The target is a reverse transcriptase-like protein from Terrabacteria group bacterium ANGP1.

Target sequence: MNAATLHAYVAAAEPASGRMGTGIVFTNAQGRPLRKIGRALPEGTNPGLAAFRGIVHALWTSRRLGCRRVVVHCQDREVVAQINGEDDVAEEYVGPYLEVRALLHAYRAARVEPGHQGRDDAHWLRVAHELANAAMDCEVDETVEDLPLWSTLVAERSTA

Starting minibinder sequence: DGRFKVKLAKNADEFISYMKGDLLEVVKQNPGFIKENREPMKEYFIALVIFYAPDIGLHATEEQVEKVFDEVRSSPEFQ

Here is the predicted structure of the unmutated complex.
């Protein structure tokens, strides 16, 4: 049964106002969008840390929803390689790395993949990148858009 | 299915054990940084494990996690 697999598309944007941004798009297994998040990050956040933070945010959010199966797609190939044990973890990422690993151990099936593995990856990663850029221009640090299927998903889980 | 070797923790002992392994890897990769930041890293590690243990329906005590950190500190990789 694969009905509960959640997909998260995570992108970071370069500073335009002196702050990094992250964007996250959640979809169901059929590629239908569920939730879009844009966040502006503290000054001094570099692109790798932004990617790590976005991955933590995505895993935490989907776990709190009660999802047991998740795929995170992230455009930062170096961060993905570090999470997957293919590269040594840079010292500045030690904290976020341990946090990602803790979250991954809580899932029945979880993986973090480099972006552009499938056709839908490019579209949703571009949308996530746009959300990250837009967040840097907002007066608030975070924007959240819940799409109609997100409300249905939340209602179904609440009645269980 | 996993594209990499991440183990699902089925109980608190497994979760703490898997986190110990992750910590040992970081220590091996960053020995100077970890040694210089031993006490902050201990506090962070304990807080992290306690915060996330409930996600697998489990409760870990600070004493359990502190013992594991101290075991890592005594390992050859940390020295």
């Amino acid at each position: 049964m694969n009905a509960a697999t959640l997909h998260a598309y995570v992108a970071a944007a370069e500073p335009a106002s002196g702050r990094m941004g992250t964007g996250i798009v959640f979809t169901n297994a059929q590629g239908r969008p569920l939730r879009k998040i844009g966040r502006a990050l503290p000054e001094g956040t570099n692109p790798g840390l932004a990617a790590f933070r976005g991955i933590v945010h995505a895993l935490w959010t989907s776990r709190r929803l009660g999802c047991r199966r998740v795929v995170v797609h992230c455009q930062d190939r170096e961060v993905v390689a570090q999470i997957n044990g293919e590269d040594d973890v840079a010292e500045e990422y030690v904290g976020p790395y341990l946090e990602v690993r803790a979250l991954l151990h809580a899932y029945r099936a979880a993986r973090v993949e480099p972006g552009h593995q499938g056709r839908d990856d490019a579209h949703w990663l571009r949308v996530a990148h746009e959300l990250a850029n837009a967040a840097m221009d907002c007066e608030v640090d975070e924007t959240v858009e819940d799409l109609p299927l997100w409300s249905t998903l939340v209602a179904e889980r609440s009645t269980a | 299915d996993g594209r990499f070797k991440v183990k699902l923790a089925k109980n608190a002992d497994e979760f703490i054990s898997y986190m110990k392994g992750d910590l040992l890897e970081v220590v091996k990769q960053n020995p100077g940084f970890i040694k210089e930041n031993r006490e902050p890293m201990k506090e962070y590690f304990i807080a992290l494990v306690i915060f996330y243990a409930p996600d697998i329906g489990l409760h870990a005590t600070e004493e359990q996690v502190e013992k594991v950190f101290d075991e890592v500190r005594s390992s050859p990789e940390f020295q």

Every structure here is predicted, and every binding outcome is computed from those models rather than measured.

## Step 1: Positions 4 and 22

What do Phe4Tyr and Asp22Phe do for the starting binder? The variant ranks far lower and cannot be placed reliably. Asp22, in the binder's first helix, normally forms a salt bridge with target Arg101 and a hydrogen bond with target His105. Phenylalanine can make neither, a plausible cause, although the substitutions are not separated.

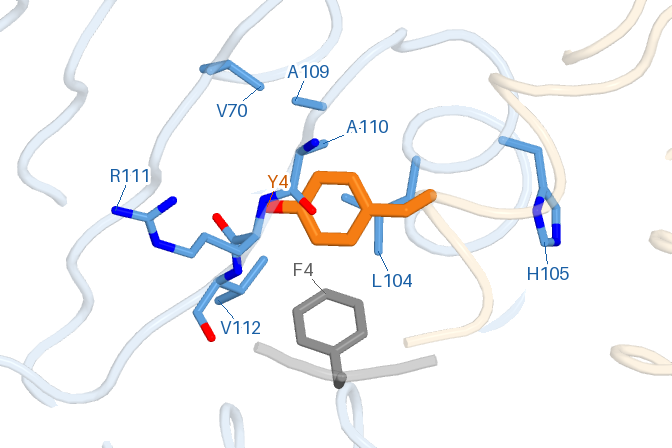
Phe4Tyr overlaid on the earlier pose near target Leu104, His105 and Arg111, with the old side chain gray, the new one orange and target residues blue. The close-ups each come from a single predicted structure, whose polar contacts are dashed; the text goes by what most predictions agree on, which may be fewer bonds.

## Step 2: Positions 23, 34 and 56

How do the helix substitutions Leu23His, Ile34Leu and Ile56Val fare? They are predicted to destabilize the complex greatly. His23 gains contact with target Leu98 and Val56 with target Arg63, but binder Tyr52 loses its hydrogen bond to target Glu99. A polar histidine may also be a poor neighbor for leucine.

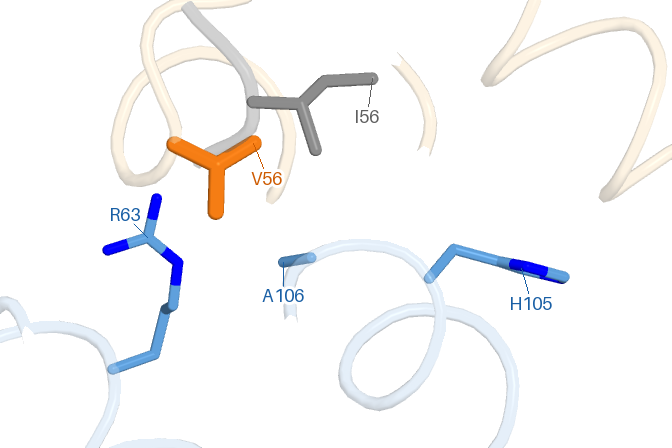
Ile56Val beside target Arg63, His105 and Ala106.

## Step 3: Positions 19 and 44

What about Met19Trp in the first helix and Tyr44Lys in the second? The design ranks much lower. Lys44 trades tyrosine's hydrogen bond to the target Gly95 backbone for a salt bridge with target Glu99. The pose shifts and binder Tyr52 lets go of that glutamate, so the new pairing may cost more than it brings.

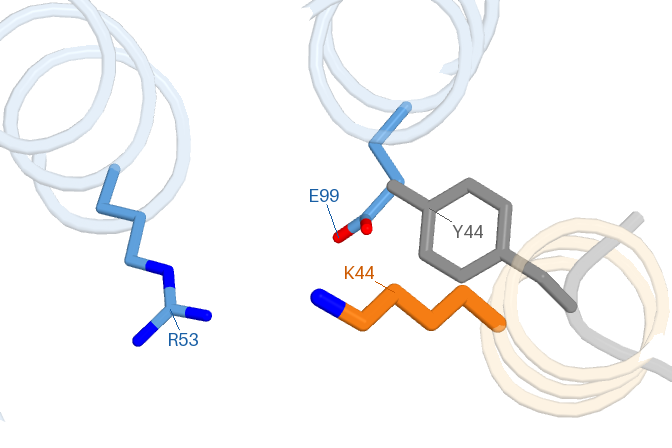
Tyr44Lys near target Arg53 and Glu99, with the old binder overlaid on the new pose.

## Step 4: Positions 9, 41 and 48

Do Ala9Val, Met41Phe and Leu48Gln help? No, they rank far lower. In the second helix, Phe41 reaches target Leu98 while polar Gln48 leaves it. Binder loop residues 7 and 9 both lose backbone hydrogen bonds to target His105, which suggests a loosened loop.

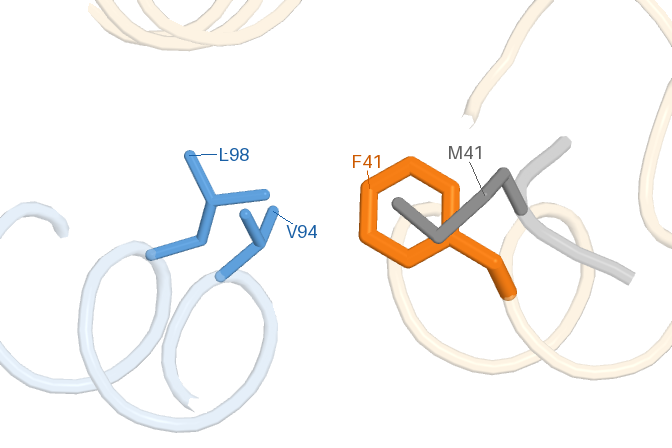
Met41Phe beside target Val94 and Leu98.

## Step 5: Positions 3, 29 and 52

What happens with Arg3Leu, Gln29Glu and Tyr52Phe? They are predicted to destabilize the complex severely, and no trustworthy pose emerges. Leu3 cannot keep the salt bridge to target Glu113, Phe52 lacks the hydroxyl that bonds to target Glu99, and Glu29 would bring a like charge toward target Asp88. Any of these could contribute.

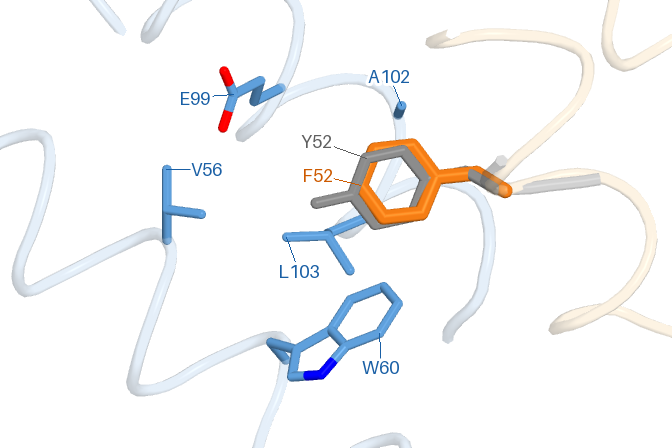
Tyr52Phe with target Glu99, Ala102 and Leu103.

## Step 6: Positions 8 and 19

Where do Leu8Val and Met19Phe land? They rank lower than the current lead, still the starting design. In the loop, Leu8 spans target Ala106, Tyr107 and Arg108, whereas the shorter valine reaches only the last. Phe19 keeps target Leu98 but loses target Ala102. Thinner packing may outweigh the contacts gained elsewhere.

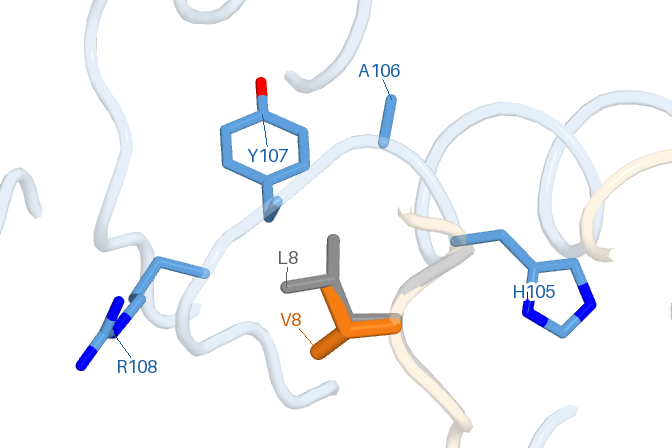
Leu8Val beside target Ala106, Tyr107 and Arg108.

## Step 7: Positions 3, 15 and 52

Can Arg3Glu, Phe15Met and Tyr52Thr improve the binder? This combination ranks far lower. Met15 keeps phenylalanine's partners, but reversing the charge at position 3 ends the salt bridge to target Glu113. Thr52 touches target Trp60 and Ala102, yet seems too short to reach target Glu99.

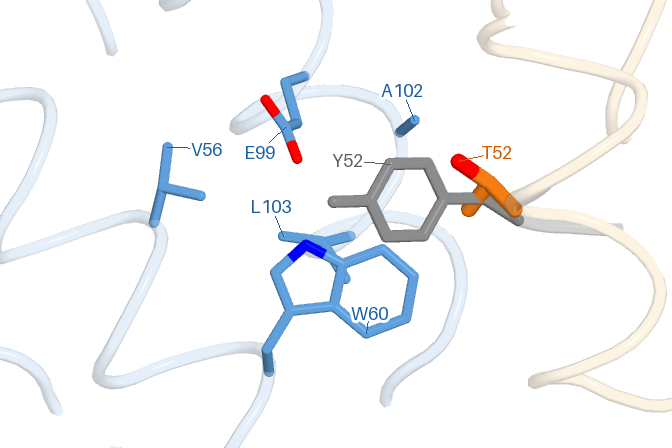
Tyr52Thr among target Trp60, Glu99 and Ala102.

## Step 8: Positions 9, 33 and 48

What is the effect of Ala9Glu, Phe33Lys and Leu48Thr? A large destabilization is predicted, with the binder's placement uncertain. In the current lead, the second helix rests Phe33 on target Val94 and Leu48 on target Leu98. More polar replacements probably suit this greasy patch poorly.

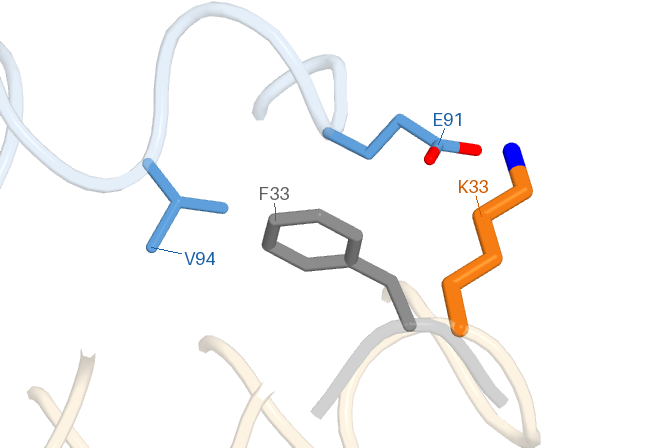
Phe33Lys overlaid on the earlier pose near target Glu91 and Val94.

## Step 9: Positions 4, 30 and 48

How about Phe4Tyr, Asn30Ala and Leu48Lys? Together they rank much lower. Tyr4 still meets target Asn84, but Ala30, in the loop between helices, loses asparagine's hydrogen bonds to the target backbone at Val89 and Glu91. Lys48 gains a salt bridge to target Glu99 while abandoning target Leu98, possibly a poor exchange.

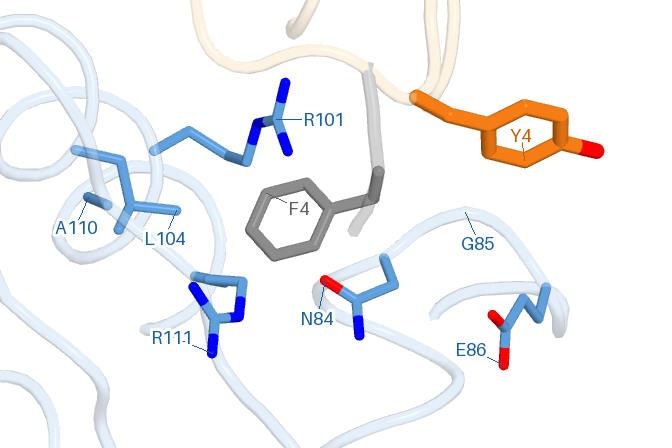
Phe4Tyr near target Asn84, Gly85 and Arg101.

## Step 10: Positions 2 and 15

Does the binder gain from Gly2Phe and Phe15Leu? No, it ranks far lower and has no dependable pose. Gly2 has no lasting target contact to lose, while Phe15, in the first helix, lies against target Ala102 and His105. The contacts cannot tell us which substitution matters.

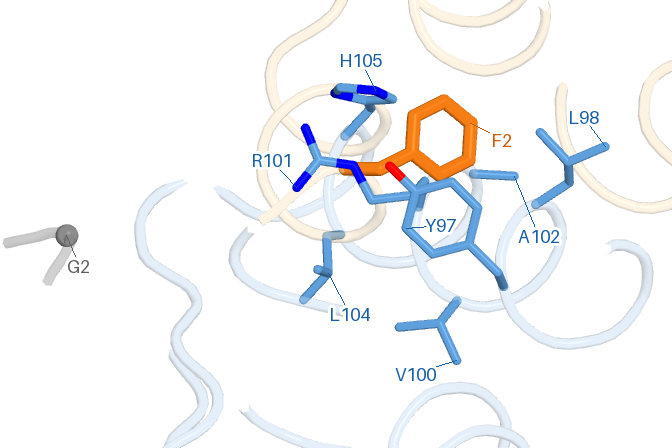
Gly2Phe overlaid on the earlier pose near target Arg101, Leu104 and His105.

## Step 11: Positions 3 and 22

What follows from Arg3Glu and Asp22Tyr? The pair is predicted to destabilize the complex strongly, leaving the pose unresolved. Each substitution removes the binder's half of a salt bridge, to target Glu113 and Arg101 respectively. As in step 1, an aromatic ring may be no replacement for Asp22's charge.

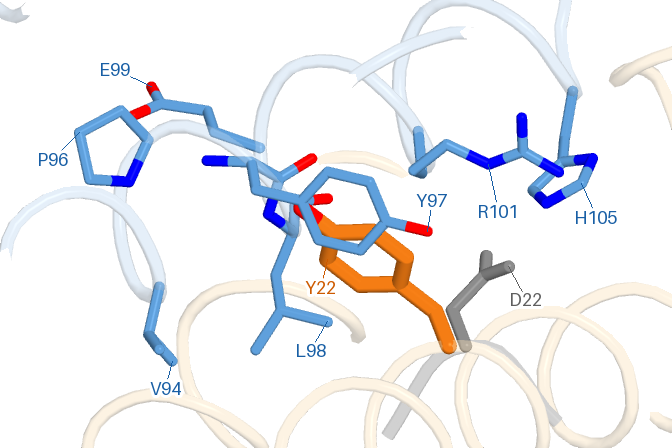
Asp22Tyr overlaid on the earlier pose near target Arg101 and His105.

## Step 12: Positions 9 and 30

How do the loop substitutions Ala9Tyr and Asn30Gln compare? They rank far below the current lead. Tyr9 still bonds to the target His105 backbone, but binder Phe4 and Val6 lose their packing, perhaps displaced by its bulk. The longer Gln30 keeps the hydrogen bond to target Val89 and drops the one to target Glu91.

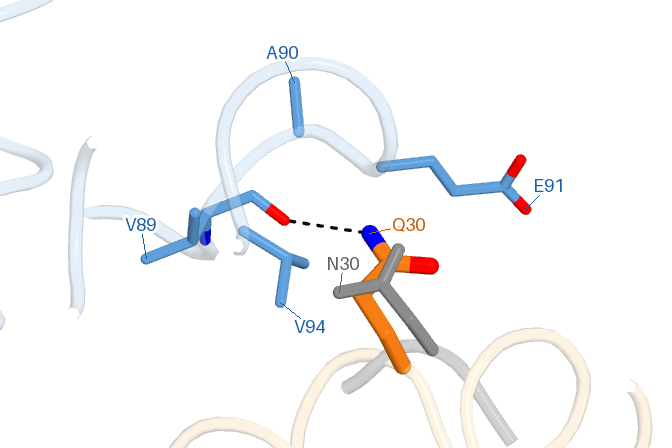
Asn30Gln beside target Val89 and Glu91.

## Step 13: Positions 23 and 41

Are Leu23Met and Met41Ser useful? The result ranks much lower. Position 23 only grazes target Leu98 either way, while small, polar Ser41 gives up methionine's contact with target Val94. Lost hydrophobic bulk may matter, though this contact alone hardly explains so large a drop.

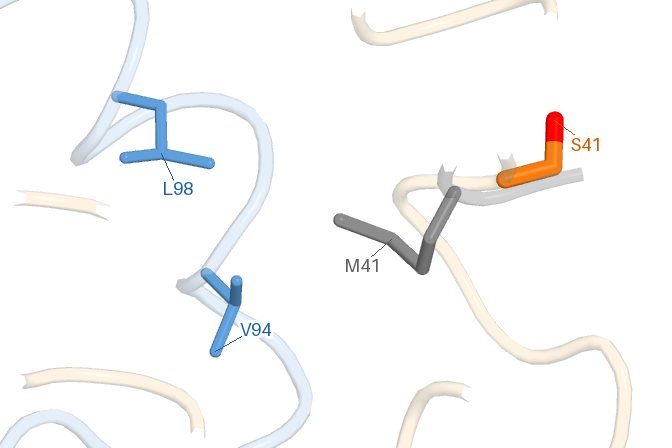
Met41Ser near target Val94 and Leu98.

## Step 14: Positions 18, 22 and 51

What do Tyr18Leu, Asp22Leu and Phe51Met bring? They are predicted to destabilize the complex greatly, with no reliable placement. Phe51 only brushes the target, whereas Tyr18 and Asp22 both engage target His105, and Asp22 pairs with target Arg101. The first-helix substitutions are therefore likelier suspects.

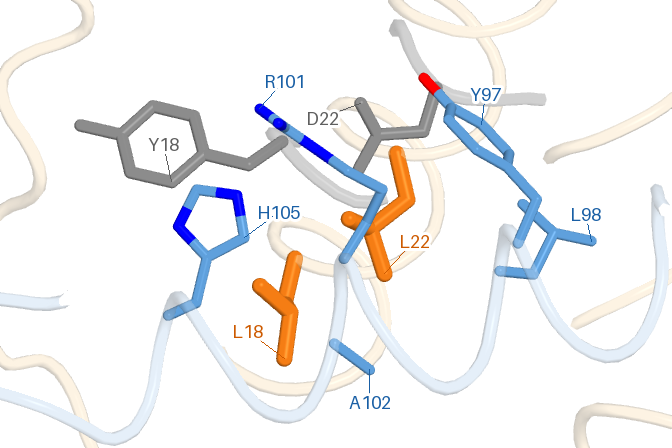
Asp22Leu and Tyr18Leu with target Arg101 and His105.

## Step 15: Positions 25 and 56

What about Glu25Arg and Ile56Met? This design ranks higher and becomes the current lead. In the first helix, Glu25 has no steady partner, but Arg25 lies against target Gly85 and bonds to the target Asp87 backbone. A positive charge plausibly suits that acidic loop. In the second helix, flexible Met56 keeps target Ala106 and adds target His105, so either substitution could be responsible.

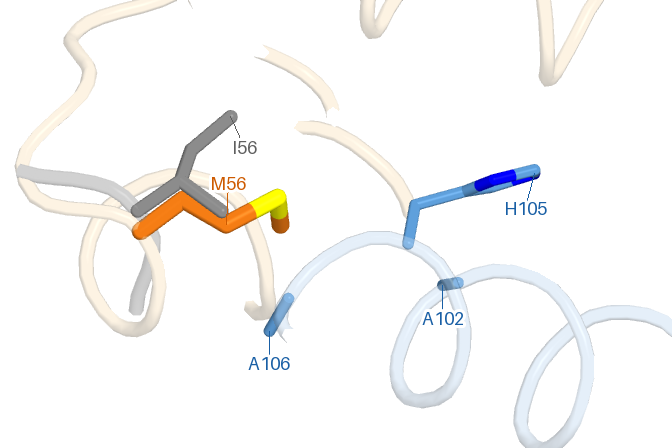
Ile56Met near target His105 and Ala106, with the old binder overlaid on the new pose.

## Step 16: Positions 15 and 55

Do Phe15Met and Asp55Thr help? The ranking is essentially unchanged, and neither is kept. Met15 slips away from target Ala102 and His105, while Thr55 exchanges the current lead's salt bridge to target Arg64 for contact with target Trp60. Binder Phe51 and Tyr52 also meet that tryptophan, perhaps offsetting the losses.

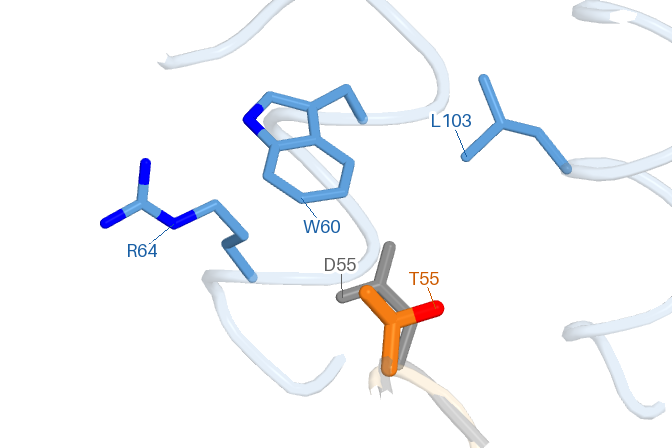
Asp55Thr beside target Trp60 and Arg64.

## Step 17: Positions 5, 6 and 73

How do Lys5Glu, Val6Ala and Arg73Val fare? They are predicted to stabilize the complex, and all three join the current lead. The contacts offer little explanation. In the loop, Glu5 only skims target Arg101 and Ala6 retains target Leu104, while Val73, in the third helix, has no steady target contact. Reduced charge repulsion near that arginine might help, as might binder Val26 newly reaching target Leu98.

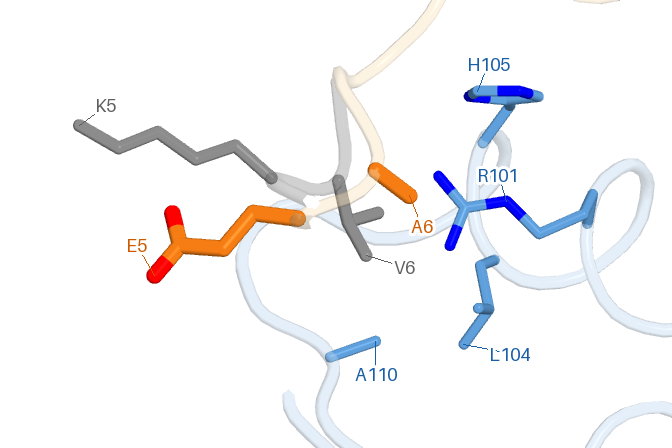
Val6Ala and Lys5Glu near target Arg101 and Leu104.

## Step 18: Positions 44, 51 and 55

What happens when the second helix takes Tyr44Leu, Phe51Leu and Asp55Gln? The variant ranks lower and is set aside. Leu44 loses the hydrogen bond to target Gly95 and the packing against target Trp150. Gln55 swaps target Arg63 and Arg64 for Trp60. A similar swap is tolerated in step 16, which points tentatively to the missing tyrosine.

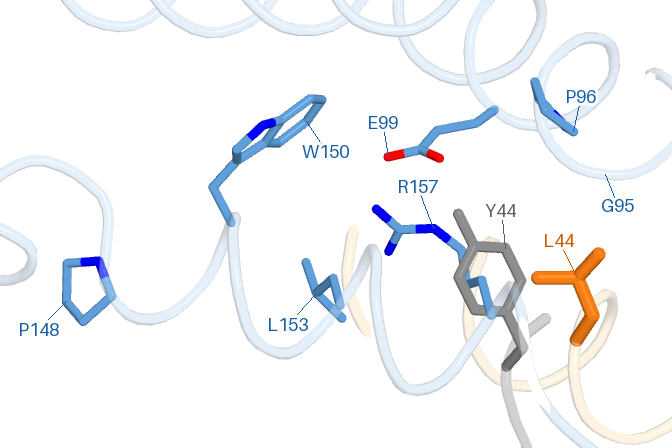
Tyr44Leu near target Gly95 and Trp150.

## Step 19: Positions 4 and 29

Where do Phe4Tyr and Gln29Asn land? They rank about level with the current lead, which stays. Tyr4 keeps target Asn84, though not target Gly85 or Arg101. Asn29 preserves the hydrogen bonds to target Asp88 and Val89, suggesting that either amide can serve.

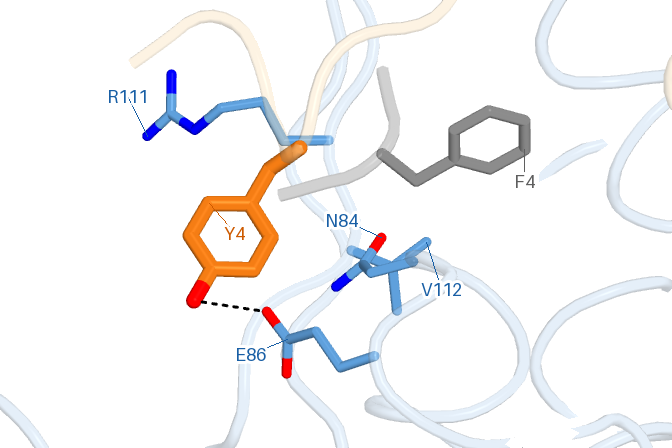
Phe4Tyr near target Asn84 and Glu86, with the old binder overlaid on the new pose.

## The resulting design

The best design comes from step 17. It carries Lys5Glu, Val6Ala, Glu25Arg, Ile56Met and Arg73Val, ranks far higher than the start, and has a confidently predicted interface.

Final sequence: DGRFEAKLAKNADEFISYMKGDLLRVVKQNPGFIKENREPMKEYFIALVIFYAPDMGLHATEEQVEKVFDEVVSSPEFQ

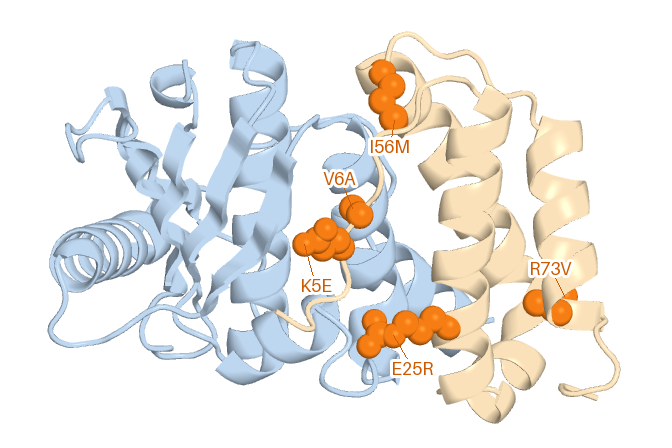
The final complex, with the target pale blue, the binder pale orange and side chains that differ from the start as orange spheres.

## What this target wants

The predictions favor a hydrophobic center bordered by well-placed polar groups, although substitutions always come in combination, so each position's preference is an inference. Binder Met19, Val26 and Leu48 cover target Leu98 and its neighbors with nonpolar side chains, while bulky Phe33 and Met41 meet target Trp150. Tyrosines at binder positions 44 and 52 combine packing with hydrogen bonds to target Gly95 and Glu99.

Around target His105, the models favor an acidic Asp22 that also pairs with target Arg101, and a binder loop with leucine at 8 and a small alanine at 9. Along target residues 85 to 91, they favor arginine at binder position 25, an amide at 29 and asparagine at 30. Methionine at binder position 56 suits target His105 and Ala106, while binder positions 4, 15 and 55 show some tolerance.

The predictions argue against replacing the binder's Asp22 with a hydrophobic or aromatic residue, enlarging Ala9, removing Tyr44 or Tyr52, or making positions 33, 41 and 48 polar. Even a new salt bridge to target Glu99 does not rescue designs that give up existing packing and hydrogen bonds.